# Mutating a minibinder at a strand edge of a methyltransferase domain

An exposed β-strand edge poses a mixed chemical problem: its backbone offers hydrogen bonds, while the side chains around it range from oily to charged. The site considered here, on a methyltransferase type 11 domain-containing protein, has such an edge, flanked by an arginine-bearing helix and a proline-containing loop. The binder is an 81-residue miniprotein.

Target sequence: MAERRATVGFSYHKYEYFYTEHFGFDRRFYAGKKVLDIGCGPQGSLEWADGAALRVGLDPLALAYRRLGTRDHRMDYVTAGSEHIPFPDGAFDIVCAFNALDHVDDLERTISEIVRVVAPGGWFLLLTELNHAPTICEPVTFSWEIVRRFEPQLRLVDERHYEKTEDGMYPSIRAGVPYDHADHRQRYGILSAKFQKP

Starting binder sequence: GERRRRRRVEFKFEVDGNEREGRVEFSLRREDDVASLDADAVVRDGDDVHEQAFSILVDDDVDDDDVNAAFLINFVKKVWS

Co-folded model of the target and the binder:
């Protein structure tokens, strides 16, 4: 009773939807899993996943985040950038990068590291804002086509495109308005992609 | 100082009936009022040797090398299982 009340009474459940229901999973899917959250931020992104075997948040700013309240979190924080993920090949059953790939120093190396650390049969979950359509100067750097950069090593299972209708990625995903690719105005969009490693 | 910060622990564990050998060298690093363990882990799986260096945050009130060693051993076992 008290443990259940404490878990429910602290606002960590707001992140759970994006790791679970949004991708067609639930909390039980995470039970016993090794989970890596790239660019996890200071807010306890995996605190809801108390049944997981391992919950690691990877963030180069993790040490600085400690003053923002991460001391009370049960997930593990590892201070590193995603260009050199300090874990062995296939270490994680579920790897997430939510609003994280636009902050990396070397996207190609980060993609290679993500592919490397996902376990066989494991999953990579991607949520990211895209600032605008590719330009002649930046044709493939950070566009809807980023999903191709993970193939064929990861198999794309589901891909959705949303309009950014709200102030922020997460409320825009909740709003659920499909991106209108026929409307050529330059504007933000949101990519949601689920991959599985064969 | 700096030299007394490095501790070494060795351990064994099994994955699917196969014994693995682990070694972790670590030190506690404090910056202001926050703390982390800087760790170098080596895991031997038969002829394969895996080496990783990482920094993992810990509670800044924990000042017990045995507690920190047990934490790292468990973490490494989970990672390499």
């Amino acid at each position: 009773m008290a443990e259940r009340r404490a878990t429910v009474g602290f606002s960590y459940h707001k992140y759970e939807y994006f790791y679970t229901e949004h991708f067609g999973f639930d909390r039980r899917f995470y039970a016993g899993k090794k989970v890596l959250d790239i660019g996890c931020g200071p807010q306890g992104s995996l605190e809801w996943a108390d049944g997981a075997a391992l919950r690691v948040g990877l963030d180069p700013l993790a040490l600085a985040y400690r003053r923002l309240g991460t001391r009370d979190h049960r997930m593990d924080y590892v201070t590193a950038g995603s260009e050199h993920i300090p874990f062995p090949d296939g270490a994680f059953d579920i790897v997430c990068a939510f609003n994280a790939l636009d902050h990396v120093d070397d996207l190609e190396r980060t993609i290679s590291e993500i592919v490397r650390v996902v376990a066989p049969g494991g999953w990579f979950l991607l949520l990211t804002e895209l600032n605008h359509a590719p330009t002649i100067c930046e044709p493939v750097t950070f566009s809807w086509e980023i999903v191709r950069r993970f193939e064929p090593q990861l198999r794309l299972v589901d891909e959705r495109h949303y309009e950014k209708t709200e102030d922020g990625m997460y409320p825009s995903i909740r709003a659920g308005v499909p991106y209108d690719h026929a409307d050529h105005r330059q504007r933000y969009g949101i990519l949601s992609a689920k991959f599985q490693k064969p | 100082g700096e030299r007394r910060r490095r501790r070494r622990v060795e351990f064994k564990f099994e994955v699917d009936g196969n014994e693995r050998e682990g070694r972790v060298e670590f030190s506690l690093r404090r910056e202001d009022d926050v703390a982390s363990l800087d760790a170098d882990a080596v895991v031997r799986d038969g002829d394969d040797v895996h080496e990783q260096a990482f920094s993992i945050l810990v509670d800044d009130d924990v000042d017990d090398d045995d507690v920190n060693a047990a934490f790292l051993i468990n973490f490494v076992k989970k990672v390499w299982s």

All structures and effects on binding are computed predictions, and none is measured.

In the starting model, binder Ser55 and Leu57 on strand 4 pair through their backbones with target Tyr77 and Thr79. The binder's helix lies against target Leu54, Phe87 and Pro88, and its acidic loops meet target Arg67 and Arg71. Each mutant is made from, and compared with, the best design so far, called the baseline. Mutation names always refer to the binder.

## The helix face, strand 4 and the acidic loops

With respect to p.Phe75Tyr, predicted binding gets far worse. Binder Phe75 projects from the helix onto target Leu54, Val56, Asp76 and Phe87, whereas the tyrosine mutant cannot be placed reliably on the target. The only addition is a hydroxyl, which suggests that this mostly nonpolar patch lacks either the room or a hydrogen-bond partner for it. Phe75 is retained.

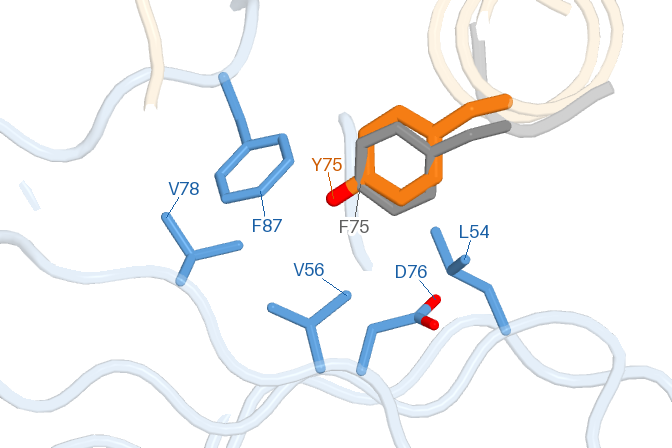
The p.Phe75Tyr site, with the old side chain in gray, the new one in orange, and target Leu54, Val56, Asp76, Val78 and Phe87 in blue. The close-ups each come from a single predicted structure, whose polar contacts are dashed; the text follows the consensus of the predictions, so the two can differ.

The p.Gln52Glu mutant is predicted to bind more tightly than the baseline, and replaces it. On strand 4, binder Gln52 rests against target Pro86 and Phe87 and hydrogen bonds to the Phe87 backbone. Glutamate keeps the packing but loses the bond. Its negative charge might suit nearby target Arg116, but no salt bridge appears, so the contacts do not explain the gain.

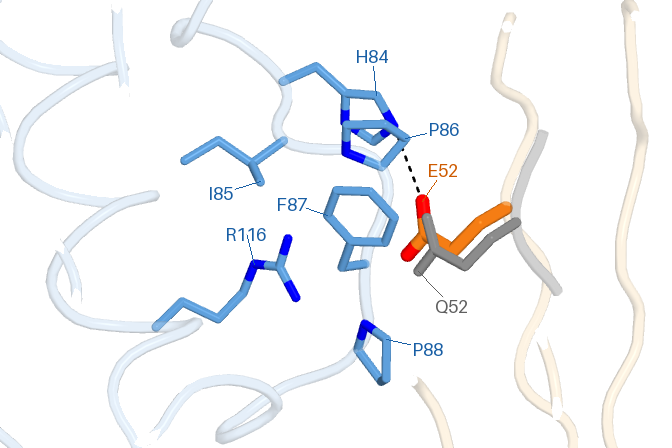
The p.Gln52Glu site beside target Pro86, Phe87, Pro88 and Arg116.

With p.Asp60Glu + p.Ser81Trp, modelled affinity falls sharply. In the baseline, binder loop residue Asp60 forms a salt bridge with target Arg71, and terminal Ser81 makes a backbone hydrogen bond to target Lys34. The mutant yields no trustworthy bound arrangement. Either the longer acid or the bulky indole could be responsible, and neither is kept.

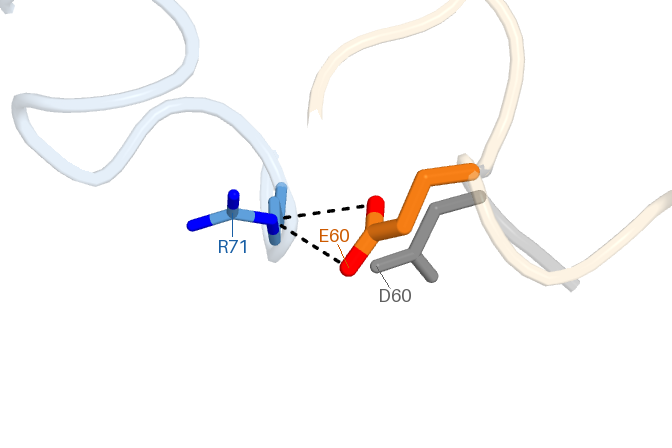
The p.Asp60Glu site with target Arg71.

If p.His50Asp + p.Glu52Gln is introduced, the baseline is expected to be outperformed. Binder His50, on strand 4, has no persistent target contact, while Asp50 lies against target Pro88. The restored Gln52 regains its hydrogen bond to the target Phe87 backbone.

This mutant becomes the baseline. It differs from the start only at position 50, so aspartate there is an improvement in its own right, plausibly through the added contact. Whether glutamine or glutamate is the better companion for Asp50 remains untested.

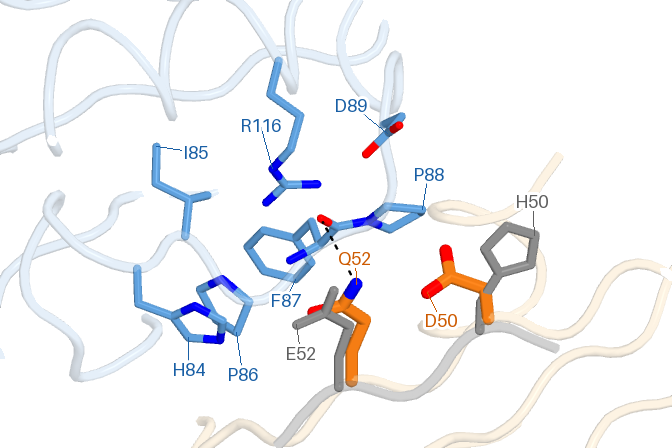
The p.His50Asp + p.Glu52Gln sites with target His84 through Asp89 and Arg116.

In the case of p.Asp33Gly + p.Val67Glu, computed binding gets better, and both mutations are carried forward. Binder Asp33 forms salt bridges with target Arg67 and Arg71, whereas Gly33 makes a backbone hydrogen bond to Arg71. Binder position 67, in the helix, has no lasting target contact in either form. Glycine may let the loop settle more comfortably, and glutamate may suit the helix surface, but their contributions cannot be separated.

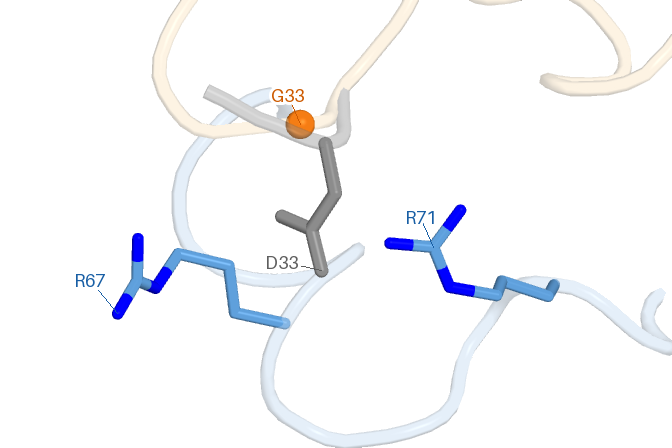
The p.Asp33Gly site with target Arg67 and Arg71.

## The rim around target Leu63 and outlying binder positions

The p.Gly1Val + p.Glu31Asp mutant is predicted to bind less tightly than the baseline, and is set aside. Binder residue 1 stays uninvolved, and residue 31 on strand 2 touches target Leu63 with either acid. Elsewhere, binder Lys78 loses the backbone hydrogen bond that it makes to target Lys34 in the baseline. The contacts at the mutated positions give no clear cause.

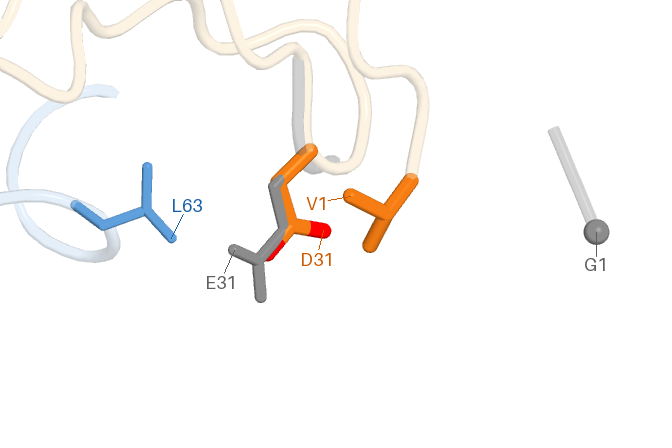
The p.Gly1Val + p.Glu31Asp sites, with target Leu63.

With p.Asn68Leu, predicted affinity stays about where it was, and the baseline stands. Neither the amide nor the hydrocarbon side chain engages the target from this helix position. The bond from binder Lys78 to target Lys34 disappears here too, so its loss alone seems insufficient to explain a worse outcome.

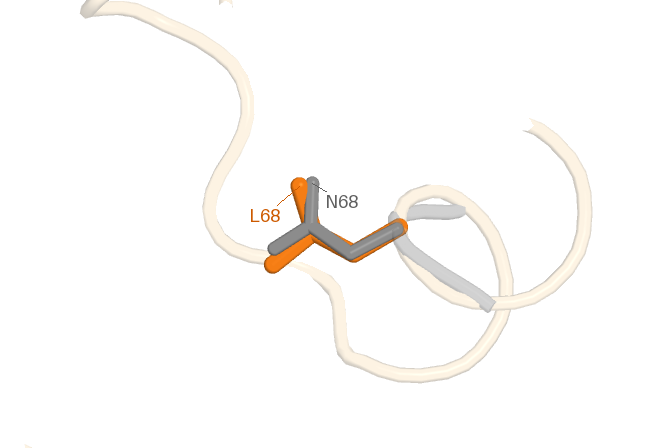
The p.Asn68Leu site, with no target residue close enough to show.

If p.Glu25Asp + p.Ala53Pro is introduced, the baseline is expected to be roughly matched. Binder position 25 on strand 2 has no regular target partner, and position 53 on strand 4 only grazes target Pro86 before and after. Proline removes a backbone hydrogen-bond donor and often disrupts strands, but appears tolerated here, outside the stretch that pairs with the target. Neither mutation is adopted.

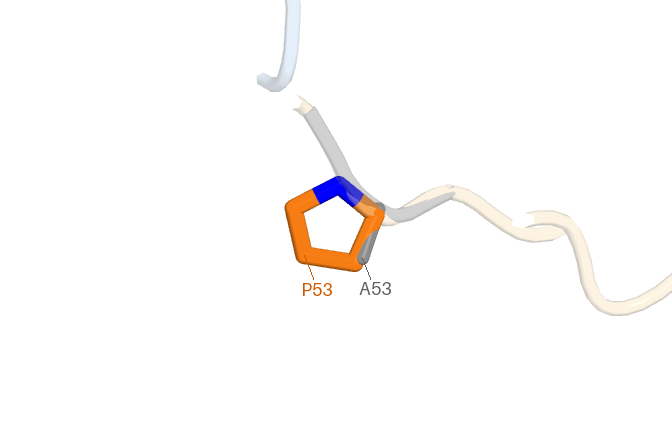
The p.Ala53Pro site, with no target residue within drawing range.

For p.Val34Tyr + p.Lys78Met, modelled binding gets much worse. On strand 3, binder Tyr34 meets target Leu63 and Arg66, as valine does. In the helix, binder Lys78 lies against target Leu54 and hydrogen bonds to Lys34 and the Ala53 backbone, while methionine merely touches Ala53.

Binder Val58 and Asp59 gain polar contacts with target Arg66, but binder Glu31 leaves target Leu63 and binder Val79 loses its bond to target Lys34. The larger ring may shift the interface, the missing lysine amine may loosen the helix end, or both. The baseline is unchanged.

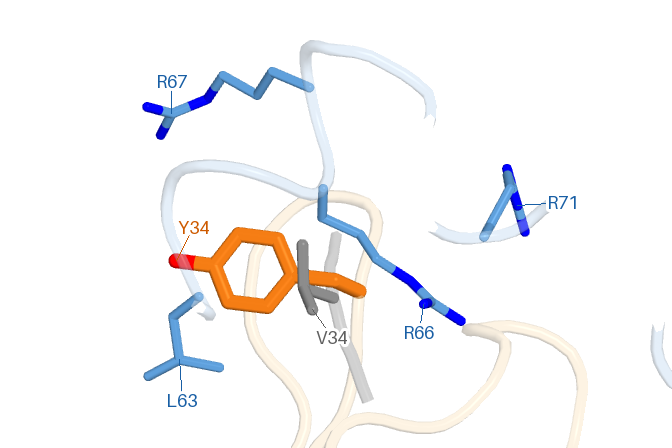
The p.Val34Tyr site among target Leu63, Arg66, Arg67 and Arg71.

The p.Glu21Leu + p.Arg29Val mutant is computed to bind less tightly than the baseline, and is dropped. Both mutations replace charged residues on strand 2 with nonpolar ones. Position 21 remains out of steady contact, and position 29 gives up a glancing touch on target Leu63. Binder Glu31 also loses Leu63, and the bond from binder Lys78 to target Lys34 is absent, hinting at an indirect change in how the binder sits.

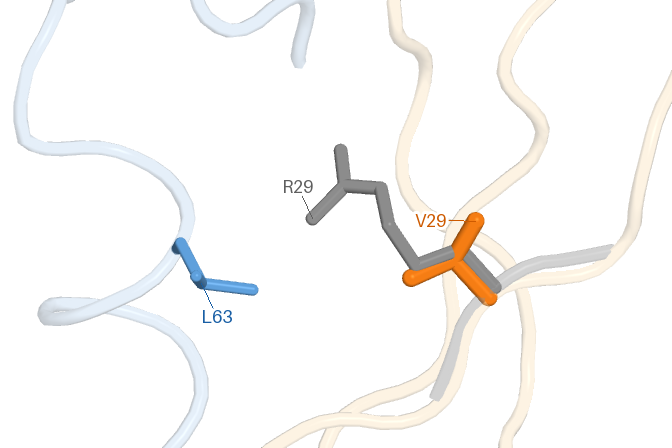
The p.Arg29Val site near target Leu63.

## The paired strand and the helix end

With p.Glu31Ser + p.Ser55Ala, expected affinity falls. The short Ser31 of the binder no longer reaches target Leu63, and binder Lys78 again lacks its bond to target Lys34. Binder Ala55 preserves the pairing with target Thr79, which uses only backbone atoms. Reduced packing at 31 or removal of the hydroxyl at 55 could contribute, and both mutations are discarded.

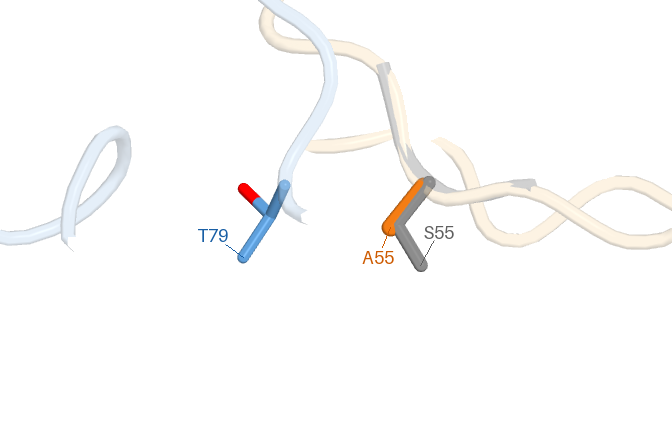
The p.Ser55Ala site opposite target Thr79.

If p.Ile56Val + p.Lys78Leu is introduced, the baseline is predicted to remain the better binder by a wide margin. Binder Ile56 spans target Asp76 and Val78, but valine, one carbon smaller, reaches only Val78. Binder Leu78 keeps the contact with target Leu54 without lysine's hydrogen bonds to Ala53 and Lys34. Both nonpolar replacements of Lys78 thus accompany large losses, although neither is tested alone.

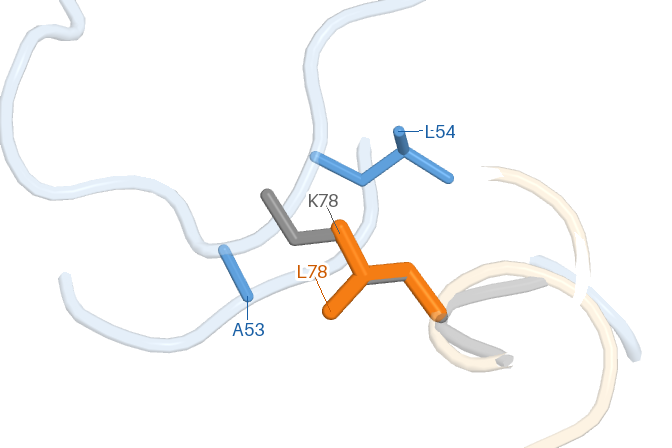
The p.Lys78Leu site with target Ala53 and Leu54.

As for p.Leu57Gln, predicted binding gets far worse, so leucine stays. Binder Leu57 nestles among target Ala62, Leu63, Arg66 and Tyr77. Glutamine keeps the backbone pairing and packing with Tyr77, and adds hydrogen bonds to target Thr70 and the Ala62 backbone, but loses the packing against the target helix. The new bonds probably cannot repay that loss together with the cost of stripping water from an amide.

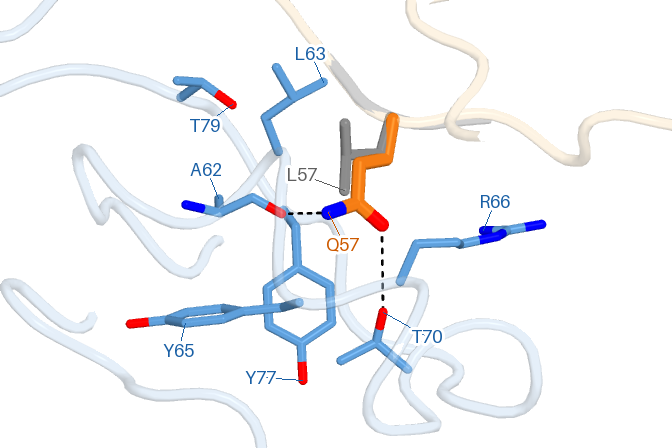
The p.Leu57Gln site among target Ala62, Leu63, Arg66, Thr70 and Tyr77.

The p.Ile56Leu + p.Trp80Val mutant is modelled as binding much less tightly than the baseline, and is not retained. Binder Leu56 only skims target Asp76, Tyr77 and Val78, although it has the same volume as isoleucine. At the helix end, Val80 brushes target Lys34 and Pro88, where tryptophan rests against the proline.

Binder Gln52 shifts from target Pro86 to Pro88, and binder Asp60 and Lys78 lose their respective links to target Arg71 and Lys34. Loss of strand-favoring β-branching, of the broad aromatic surface, or of both may loosen the whole fit.

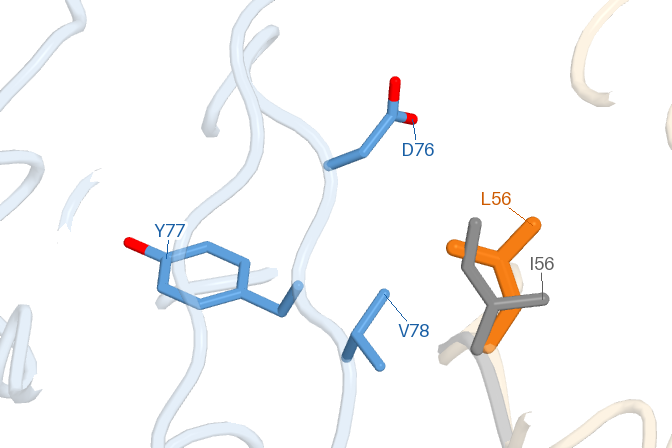
The p.Ile56Leu site over target Asp76, Tyr77 and Val78.

With p.Glu31Asp + p.Leu57Val, computed affinity is about unchanged, and the baseline is kept. Binder Val57 preserves leucine's packing partners and backbone pairing, which, in contrast to glutamine, suggests that nonpolar character matters more here than exact size. Binder Asp31 trades target Leu63 for a backbone hydrogen bond to Arg67. Binder Val34 also reaches Arg67, and binder Asp59 forms a salt bridge with target Arg66, while the bond from binder Lys78 to target Lys34 is lost. Gains and losses may cancel.

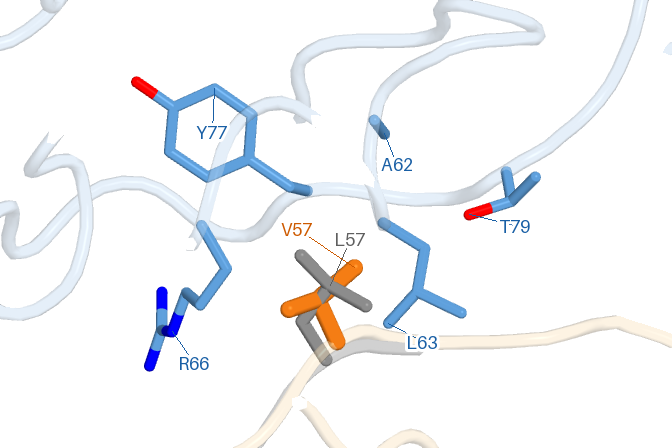
The p.Leu57Val site among target Ala62, Leu63, Arg66, Tyr77 and Thr79.

If p.Ser55Asp + p.Val79Leu is introduced, the baseline is expected to remain the better binder. Binder Asp55 still pairs with target Thr79. Binder Leu79 adds target Leu54 and Phe92 to valine's contacts with Phe87 and Pro88, but loses the backbone hydrogen bond to Lys34, and binder Asp50 parts from Pro88. The larger side chain may displace the helix end, or a charge beside the paired strands may be costly.

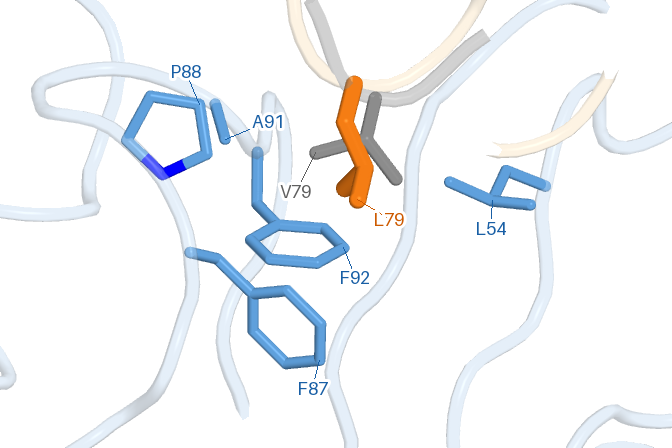
The p.Val79Leu site with target Leu54, Phe87, Pro88, Ala91 and Phe92.

When it comes to p.Ile56Arg + p.Val79Ile, predicted binding gets far worse, and neither mutation is kept. Binder Arg56 forms a salt bridge with target Asp76 but abandons Val78. Binder Ile79 retains target Phe87 and Pro88 and, like leucine, gains Leu54 while losing the bond to Lys34. A charge pair may be a poor substitute for nonpolar cover on the strand, although the extra bulk at 79 could share the blame.

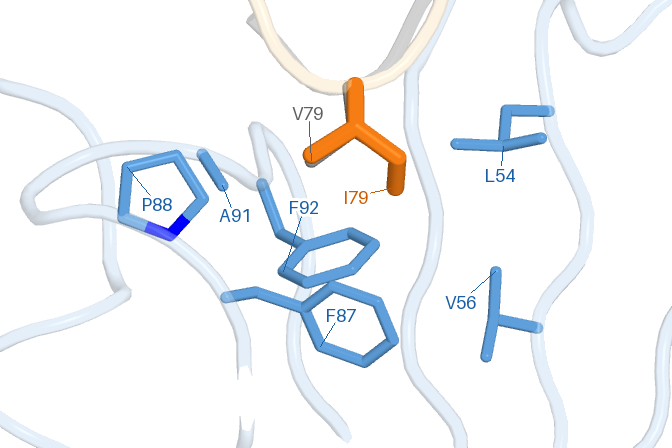
The p.Val79Ile site with target Leu54, Val56, Phe87, Pro88, Ala91 and Phe92.

## The whole interface

The best design is p.Asp33Gly + p.His50Asp + p.Val67Glu, with position 52 back at its original glutamine. It is predicted to bind far better than the start, and its interface is modelled with confidence.

Final binder sequence: GERRRRRRVEFKFEVDGNEREGRVEFSLRREDGVASLDADAVVRDGDDVDEQAFSILVDDDVDDDDENAAFLINFVKKVWS

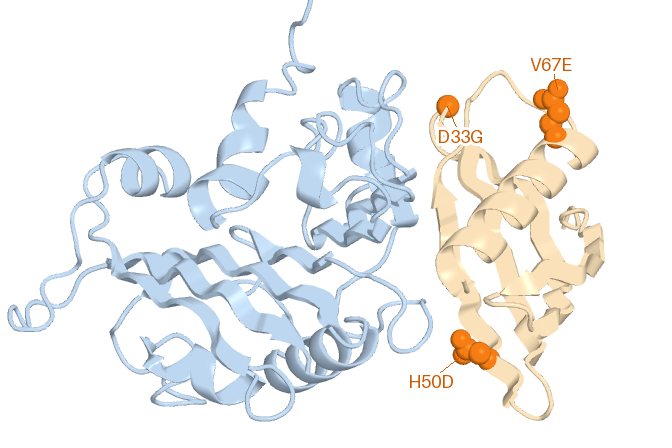
The final complex, with the target in pale blue, the binder in pale orange, and side chains that differ from the start as orange spheres.

The predictions favor a binder strand whose positions 55 and 57 pair with target Thr79 and Tyr77, backed by closely fitting nonpolar side chains. The clearest evidence supports phenylalanine at binder position 75 and an aliphatic residue at 57, either leucine or, in the one combination tested, valine. Paired mutations point less directly to keeping binder Val34, Ser55, Ile56, Lys78, Val79 and Trp80.

At the edges, the predictions favor binder Asp50 against target Pro88, in a design where binder Gln52 and Phe54 cover the same loop. Binder Gly33, favored jointly with Glu67, joins binder Asp60 in holding target Arg71. The changes most clearly disfavored are added polar groups at binder positions 57 and 75. Greater bulk at 34 or 79, reshaping of 56 and nonpolar replacement of 78 also warrant caution, since new hydrogen bonds or salt bridges do not reliably improve predicted binding when the existing fit is disturbed.